Scientist: The target is a bacterial ThiamineS protein, or possibly one domain of it. Our antibody Fv faces its strands and loops, along with a bit of helix.

The target sequence is: MKVTVPIPVRKVYEIKGPKRVQEILDELGLPYESVIVIYEKRLLTPDARVPDDAEIEVRPAISGGSGGTGGTA

The starting Fv is: VH: QVQLVQSGAEVKKPGSSVKVSCKASGDSINNYLISWVRQAPGQGLEWMGGIIPINGITNYAPKFQDTVTITADKSTNTVYMEMRSLRSEDTAVYYCASGKLGTLRHGAFDPWGQGTLVTVSS VL: QSALTQPASVSGSPGQSITISCTGTSSDPGLLDYLSWYQQHPGKAPKLMIFDVSKRPSGVSNRFSGSKSGNTASLTISGLQVEDEADYYCSSFDITTLRSVFGGGTKLTVL

In silico complex, binder last:
């Protein structure tokens, strides 16, 4: 499978599948809490299986929660 | 088929806070993006924010970023929306709604909770 | 102001077809990639009518169809019925920010 990590610097990995999303992230050293995984317009969960012929994107998760006491504007 | 049942109506004073619950049944909240959407009387739908409970990722509309906190309790299969520093203009019906992860519906809202009326008056 | 613009109202007669537009106000090329449509009757929660621009959930009449062209998505209701009188909202989802936005809504009157 082809795994693209577009940010901060675009990297492309080839990983032998099929594999679960969590296995792919472990191989890349990425915690699942820090990323979103996109396959054919779908957000994948960690337990989703990715076929060997897939092209997927792994992006940093954008968490827009309050940044502390009193929050931000 | 997931079903969403929300907590009952609330009457609050300005400056107080409210915490609305959204209990899921029939499936785990870990399979969903859960969003909160409000509707003031006679007004349109306004997306407030959402949570992906399986990885804890939250995101908020900028307008609500400082006053709204969305959390999930996986052990009770429940999502919460807390709004602080309530004003009279925060009087609205508050909906939770879900989109199933791993599908083309993850960015859509189906199903919806029944809505929770929050009235803010002095 | 919403990134999605809808007409405030549209009207039609029973048996006719009508179209409700939803136009992106930003130059974001992906704004309409995850577009959905909702029907809301007074006092009720919204109901999903169309997702992914043109897909219909099970249980939604095939009188409802969705499309897009350029920066405008459209909901078309054929064979208009009195019960179709409701408010209709478009919504877009940004998969990279996980944010959603609703259009301002359109009141459909069936005359």
């Amino acid at each position: 499978m082809k795994v693209t990590v577009p940010i901060p610097v675009r990297k492309v990995y080839e990983i032998k599948g099929p594999k679960r999303v969590q296995e792919i992230l472990d191989e890349l050293g990425l915690p699942y809490e820090s990323v979103i995984v996109i396959y054919e317009k779908r957000l994948l969960t960690p337990d989703a299986r990715v076929p060997d012929d897939a092209e997927i994107e792994v992006r940093p998760a954008i968490s827009g929660g309050s940044g502390g006491t009193g929050g931000t504007a | 088929q997931v079903q969403l049942v929300q907590s009952g109506a609330e009457v609050k004073k300005p400056g107080s806070s409210v915490k609305v619950s959204c209990k899921a049944s029939g499936d785990s909240i870990n399979n969903y993006l859960i969003s909160w959407v409000r509707q003031a009387p006679g007004q349109g739908l306004e997306w407030m924010g959402g949570i992906i409970p399986i990885n804890g990722i939250t995101n908020y509309a900028p307008k609500f970023q400082d006053t709204v906190t969305i959390t999930a309790d996986k052990s009770t299969n429940t999502v919460y929306m807390e709004m602080r520093s309530l004003r009279s203009e925060d009087t609205a019906v508050y909906y939770c709604a879900s989109g199933k992860l791993g599908t083309l519906r993850h960015g859509a809202f189906d199903p919806w909770g029944q809505g929770t009326l929050v009235t803010v008056s002095s | 102001q919403s990134a999605l613009t809808q007409p405030a109202s549209v009207s039609g007669s029973p048996g006719q077809s009508i179209t409700i537009s939803c136009t992106g106000t930003s130059s974001d090329p992906g704004l309409l990639d995850y577009l959905s449509w909702y029907q809301q009757h007074p006092g009720k929660a919204p109901k999903l009518m169309i997702f992914d621009v043109s897909k219909r959930p099970s249980g939604v009449s095939n009188r409802f169809s969705g499309s897009k062209s350029g920066n405008t998505a459209s909901l078309t209701i054929s064979g208009l019925q009195v019960e179709d009188e409701a408010d209709y909202y478009c919504s877009s989802f940004d998969i990279t920010t996980l944010r959603s936005v609703f259009g301002g809504g359109t009141k459909l009157t069936v005359l």

How should I read the results?

Colleague: Every structure and binding outcome here is computed, with nothing measured. H: and L: mark the binder's heavy and light chains, and unprefixed residues are the target's. Numbering runs sequentially along each chain. Each mutant is compared with the working design, the best so far.

Scientist: What happens with H:p.Ile54Thr and H:p.Gly102Asp together?

Colleague: The pair is predicted to be helpful and enters the working design. In CDR-H2, H:Thr54 rests against Tyr32, giving up isoleucine's hydrogen bond there and its contact with Pro46. In CDR-H3, H:Asp102 keeps the backbone hydrogen bond to Leu43, packs against Leu44 and Thr45, and hydrogen-bonds to Thr45's backbone and side chain. Those bonds could explain the gain, but this mutant cannot separate the two mutations.

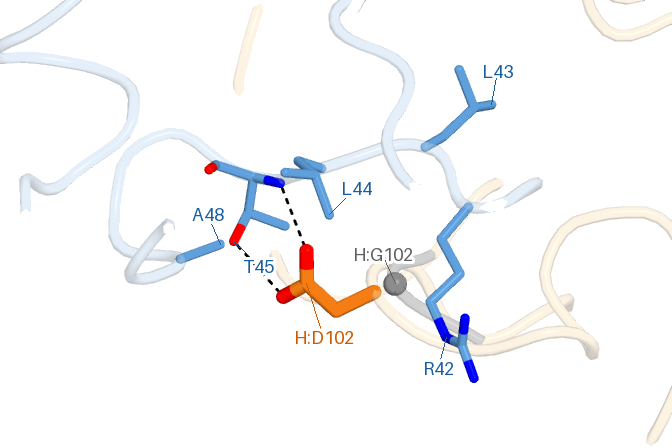
H:p.Gly102Asp beside target residues Leu43, Leu44 and Thr45, with the old residue gray, the new one orange and the target blue. Only one of the repeated predictions is pictured each time, with dashes for its possible hydrogen bonds; the description keeps to bonds found in a majority of the models.

Scientist: And H:p.Leu101Trp, next door?

Colleague: It is predicted to be very harmful. H:Leu101 lies against Leu43 and Thr45, and with tryptophan no reliable binding pose emerges. The large ring probably doesn't fit.

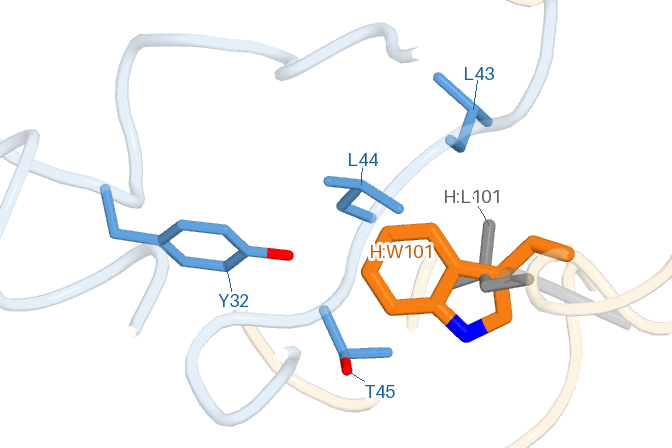
H:p.Leu101Trp with Tyr32, Leu43 and Thr45.

Scientist: What about L:p.Ile95Val in CDR-L3?

Colleague: The prediction is that it's severely harmful. L:Ile95 touches Ile38, Lys41 and Leu43, whereas the valine mutant can't be placed with confidence. Losing one carbon may leave this largely hydrophobic patch underfilled.

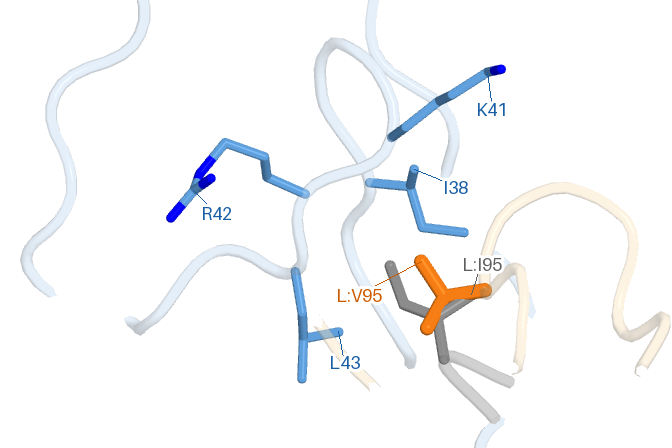
L:p.Ile95Val with Ile38, Lys41 and Leu43.

Scientist: And L:p.Ile95Gly?

Colleague: That is also predicted to be very harmful, with no dependable pose. Glycine removes the whole side chain, which fits the idea that the patch needs isoleucine's reach.

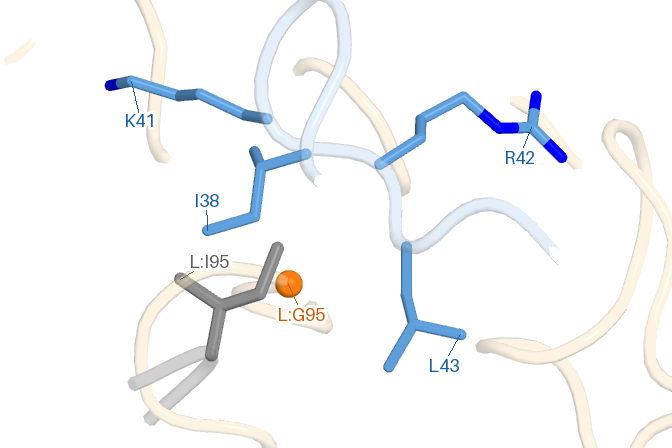
L:p.Ile95Gly near Ile38, Lys41 and Leu43.

Scientist: How does H:p.Asp102Tyr fare?

Colleague: It comes out as strongly harmful in the prediction. Aspartate hydrogen-bonds to Thr45, but tyrosine leaves the complex unresolved. Its ring likely can't reproduce that short polar contact and may crowd the loop.

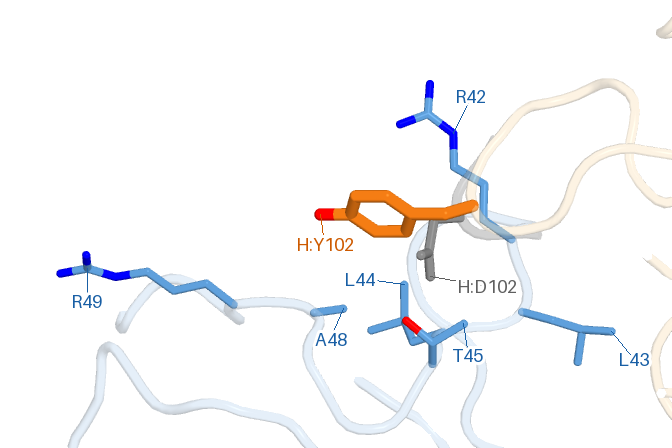
H:p.Asp102Tyr beside Leu43, Leu44 and Thr45.

Scientist: What does H:p.Asn59Ala do in CDR-H2?

Colleague: It is predicted to be harmless, with no gain, so it isn't kept. H:Asn59 only grazes Ile62, Ser63 and Gly64, and alanine makes no lasting contact. There seems little to lose.

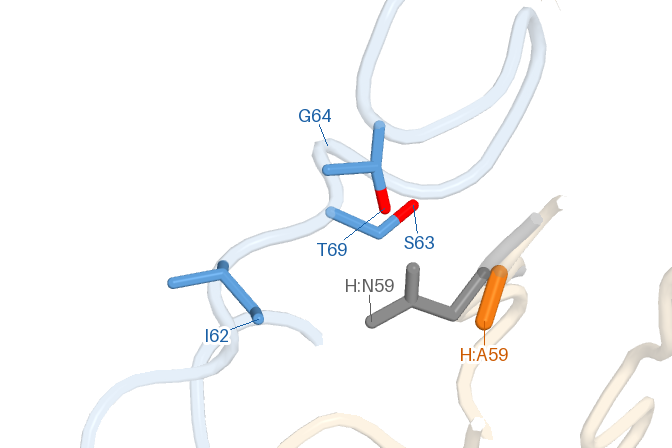
H:p.Asn59Ala near Ile62, Ser63 and Gly64.

Scientist: And L:p.Arg99Leu in CDR-L3?

Colleague: The predicted effect is neutral, and arginine stays. Neither side chain consistently reaches the target, which may be why the charge makes no difference.

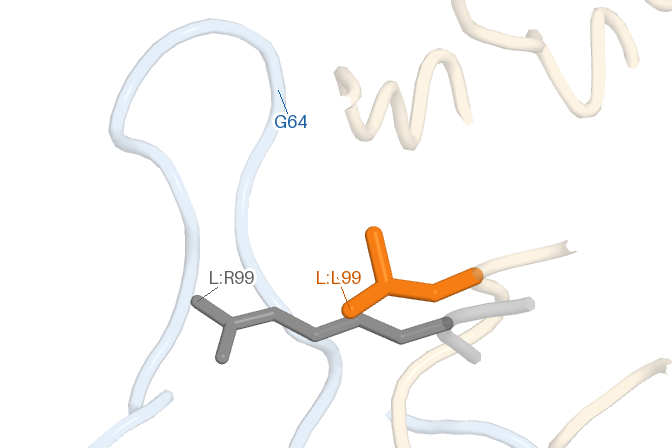
L:p.Arg99Leu with Gly64.

Scientist: What about H:p.His106Phe in CDR-H3?

Colleague: This one is predicted to be helpful and joins the working design. Both rings pack against Arg42 and Leu43, but the less polar phenylalanine plausibly suits leucine and arginine's aliphatic stem better. The pose also moves, and L:Ile95 and L:Leu98 lose touch with Leu43, so the effect may not be purely local.

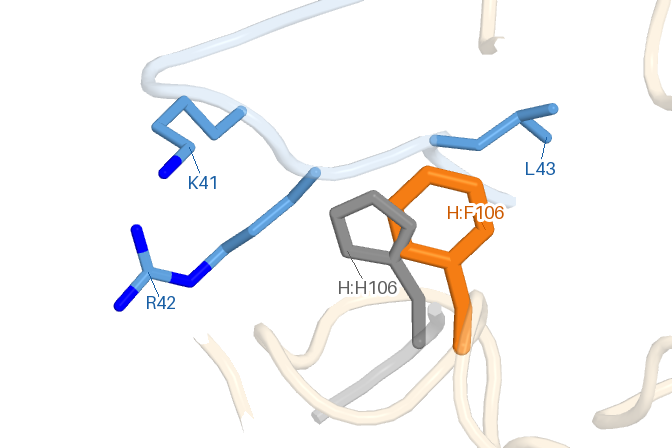
H:p.His106Phe beside Lys41, Arg42 and Leu43.

Scientist: Then H:p.Phe106Leu?

Colleague: Harmless, the prediction says, but no better, so phenylalanine remains. Leucine keeps Leu43 and loses Arg42. As the binder shifts, L:Ile95 picks up Lys41 and Arg42, and L:Thr96 meets Arg59. Nonpolar character may matter more here than a ring.

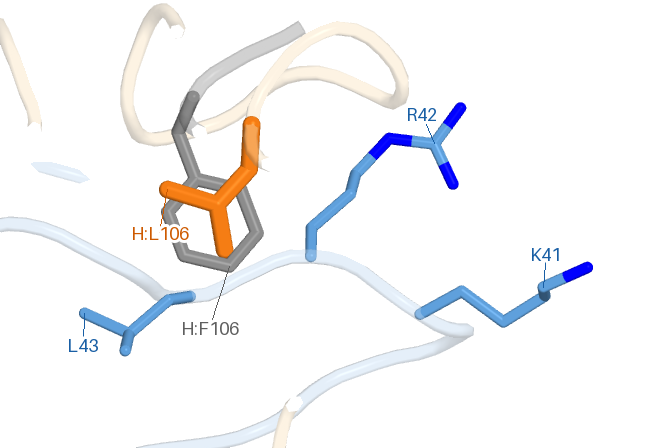
H:p.Phe106Leu beside Lys41, Arg42 and Leu43.

Scientist: What if H:p.Asn31Asp is combined with H:p.Asp102Gly?

Colleague: Together they are predicted to be very harmful. In CDR-H1, either residue at H:31 just brushes Thr45. H:Gly102 holds the backbone bond to Leu43 but loses the Leu44 and Thr45 contacts, and new packing by H:Thr54 on Pro46 and L:Thr96 on Arg59 doesn't compensate. I suspect the lost hydrogen bonds, though the charge at H:31 could contribute.

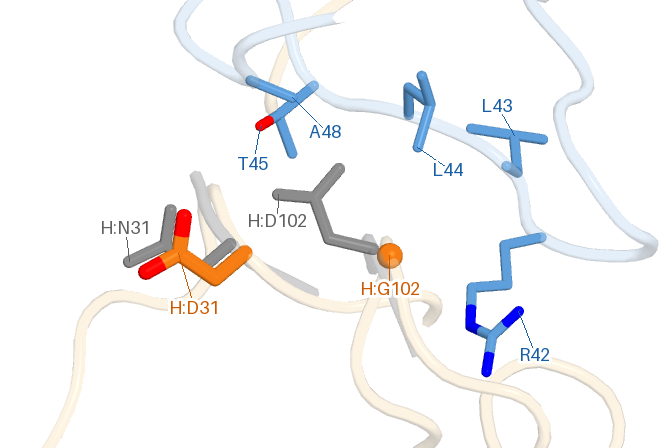
H:p.Asn31Asp and H:p.Asp102Gly with Leu43, Leu44 and Thr45.

Scientist: And H:p.Leu101Tyr with H:p.Asp102Pro?

Colleague: A strongly harmful result is predicted. The original pair grips Leu43 through Thr45, while the mutant finds no credible pose. Tyrosine adds bulk, and proline has neither a carboxylate nor a backbone NH, so either could be responsible.

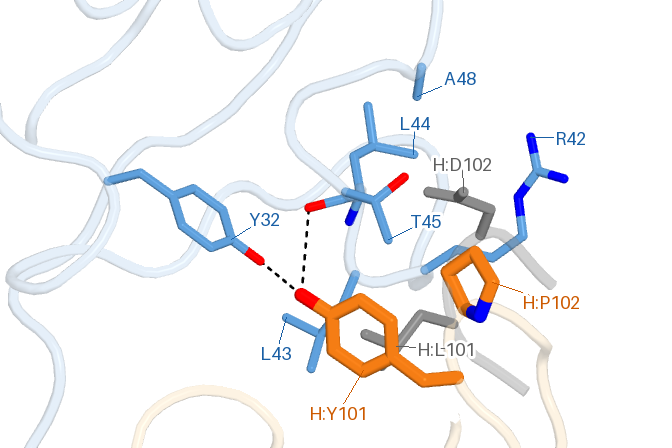
H:p.Leu101Tyr and H:p.Asp102Pro near Tyr32, Leu43 and Thr45.

Scientist: How about H:p.Asp102Leu?

Colleague: It is predicted to be severely harmful, and its placement is uncertain. Leucine is shaped much like aspartate, but its side chain can't hydrogen-bond to Thr45. That suggests polarity matters here, beyond size.

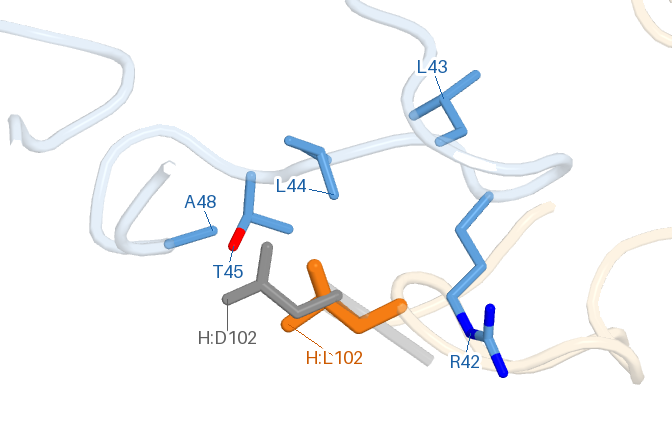
H:p.Asp102Leu beside Leu43, Leu44 and Thr45.

Scientist: What does L:p.Asp33His do in CDR-L1?

Colleague: It's predicted to be harmless, without benefit, and isn't adopted. A backbone hydrogen bond to Lys41 gives way to packing. In the shifted pose, L:Tyr34 loses Lys41 and H:Phe106 loses Arg42, while L:Ile95 gains both and H:Gln65 reaches the target's Gly65. These exchanges may roughly cancel.

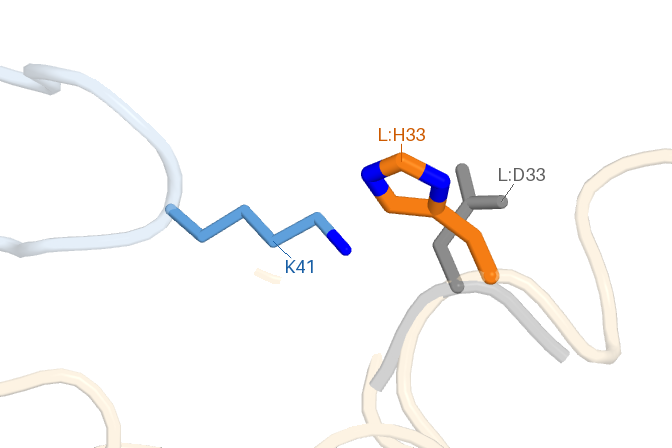
L:p.Asp33His beside Lys41, with the old binder overlaid on the new pose.

Scientist: And H:p.Asn59Lys with L:p.Arg99Tyr?

Colleague: The prediction is neutral, so neither is kept. H:Lys59 turns a glancing contact into a hydrogen bond to Ile62's backbone. L:Arg99 by now touches Ser66 and Gly67, which tyrosine doesn't hold. The binder moves, again trading the L:Tyr34 and H:Phe106 contacts with Lys41 and Arg42 for L:Ile95's, and L:Thr96 meets Arg59. An added hydrogen bond need not mean a net gain.

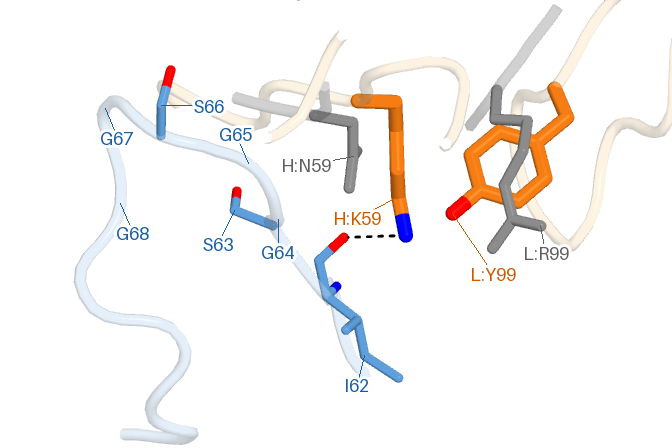
H:p.Asn59Lys and L:p.Arg99Tyr with Ile62, Ser66 and Gly67.

Scientist: What about H:p.Leu101Ile?

Colleague: It is predicted to be very harmful. Isoleucine still touches Leu43 and Thr45, but the pose changes, and H:Asp102 loses its Leu44 contact and its hydrogen bonds to Thr45. Extra packing by L:Ile95 and L:Thr96 doesn't make up for it. Given the aromatic mutants too, leucine's particular shape seems to seat this loop.

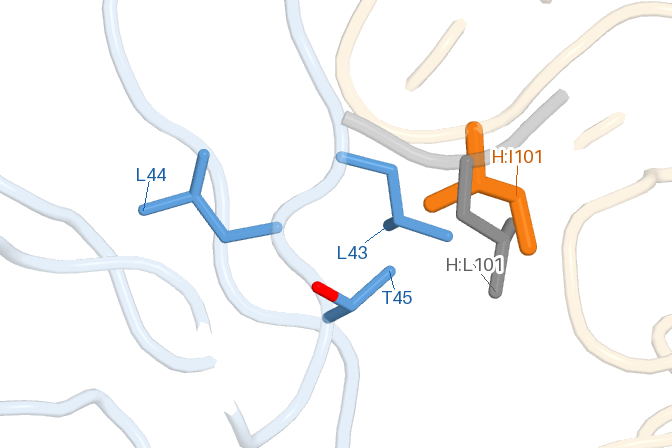
H:p.Leu101Ile beside Leu43, Leu44 and Thr45.

Scientist: And H:p.Gly107Ser in CDR-H3?

Colleague: That is predicted to be helpful, and the working design takes it on. Neither residue has a stable target contact. The pose adjusts, with H:Phe106 gaining Lys41 and L:Tyr34 losing its hydrogen bond to that residue's backbone. Serine might restrain the loop, but the contacts don't clearly explain the gain.

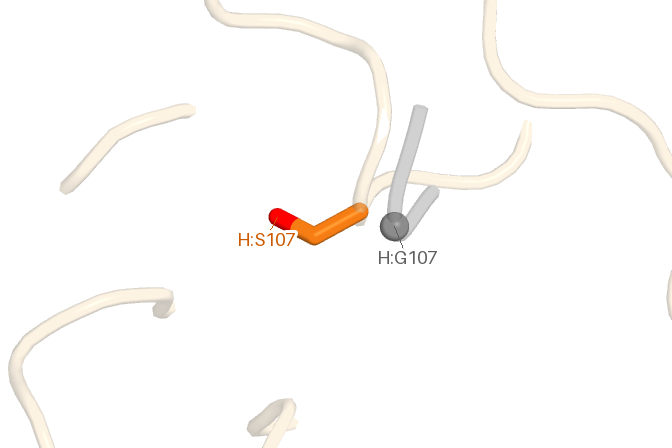
H:p.Gly107Ser, with no target residue near enough to be drawn.

Scientist: Which design comes out best overall?

Colleague: The one carrying H:p.Ile54Thr, H:p.Gly102Asp, H:p.His106Phe and H:p.Gly107Ser, with the light chain unchanged. It is predicted to be far better than the start, with a confidently modelled interface.

Its sequence is: VH: QVQLVQSGAEVKKPGSSVKVSCKASGDSINNYLISWVRQAPGQGLEWMGGIIPTNGITNYAPKFQDTVTITADKSTNTVYMEMRSLRSEDTAVYYCASGKLDTLRFSAFDPWGQGTLVTVSS VL: QSALTQPASVSGSPGQSITISCTGTSSDPGLLDYLSWYQQHPGKAPKLMIFDVSKRPSGVSNRFSGSKSGNTASLTISGLQVEDEADYYCSSFDITTLRSVFGGGTKLTVL

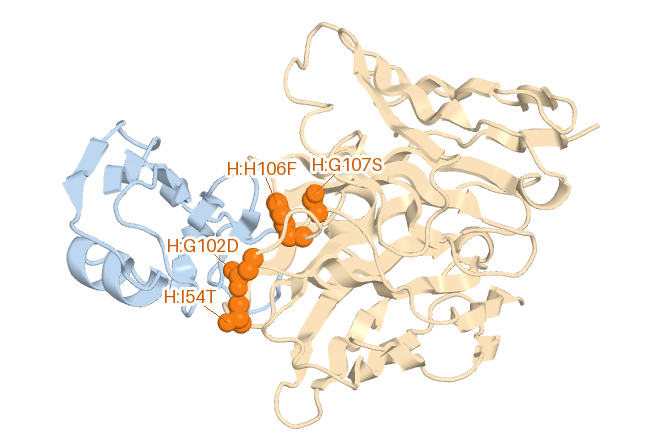
The whole final complex, with the target pale blue, the binder pale orange and the changed side chains as orange spheres.

Scientist: So what does this target want from a binder?

Colleague: The predictions favor a close fit along Lys41 to Thr45. That means leucine at H:101 against Leu43 and Thr45, aspartate at H:102 hydrogen-bonding to Thr45, and nonpolar phenylalanine or leucine at H:106, with serine preferred to glycine at H:107. They also favor isoleucine at L:95, which ends up against Ile36 and Ile38.

Around that core, H:Thr54 and H:Asn55 rest on Tyr32. H:Leu104 covers Lys41 and Arg42, L:Asp52 forms a salt bridge with Lys41, and H:Thr58 hydrogen-bonds to Ser63 and Gly64, though those three binder positions are never varied. H:59, L:33 and L:99 tolerate the substitutions tried. The changes to avoid, on these predictions, are aromatic or beta-branched residues at H:101, replacing the aspartate at H:102, and shortening the side chain at L:95.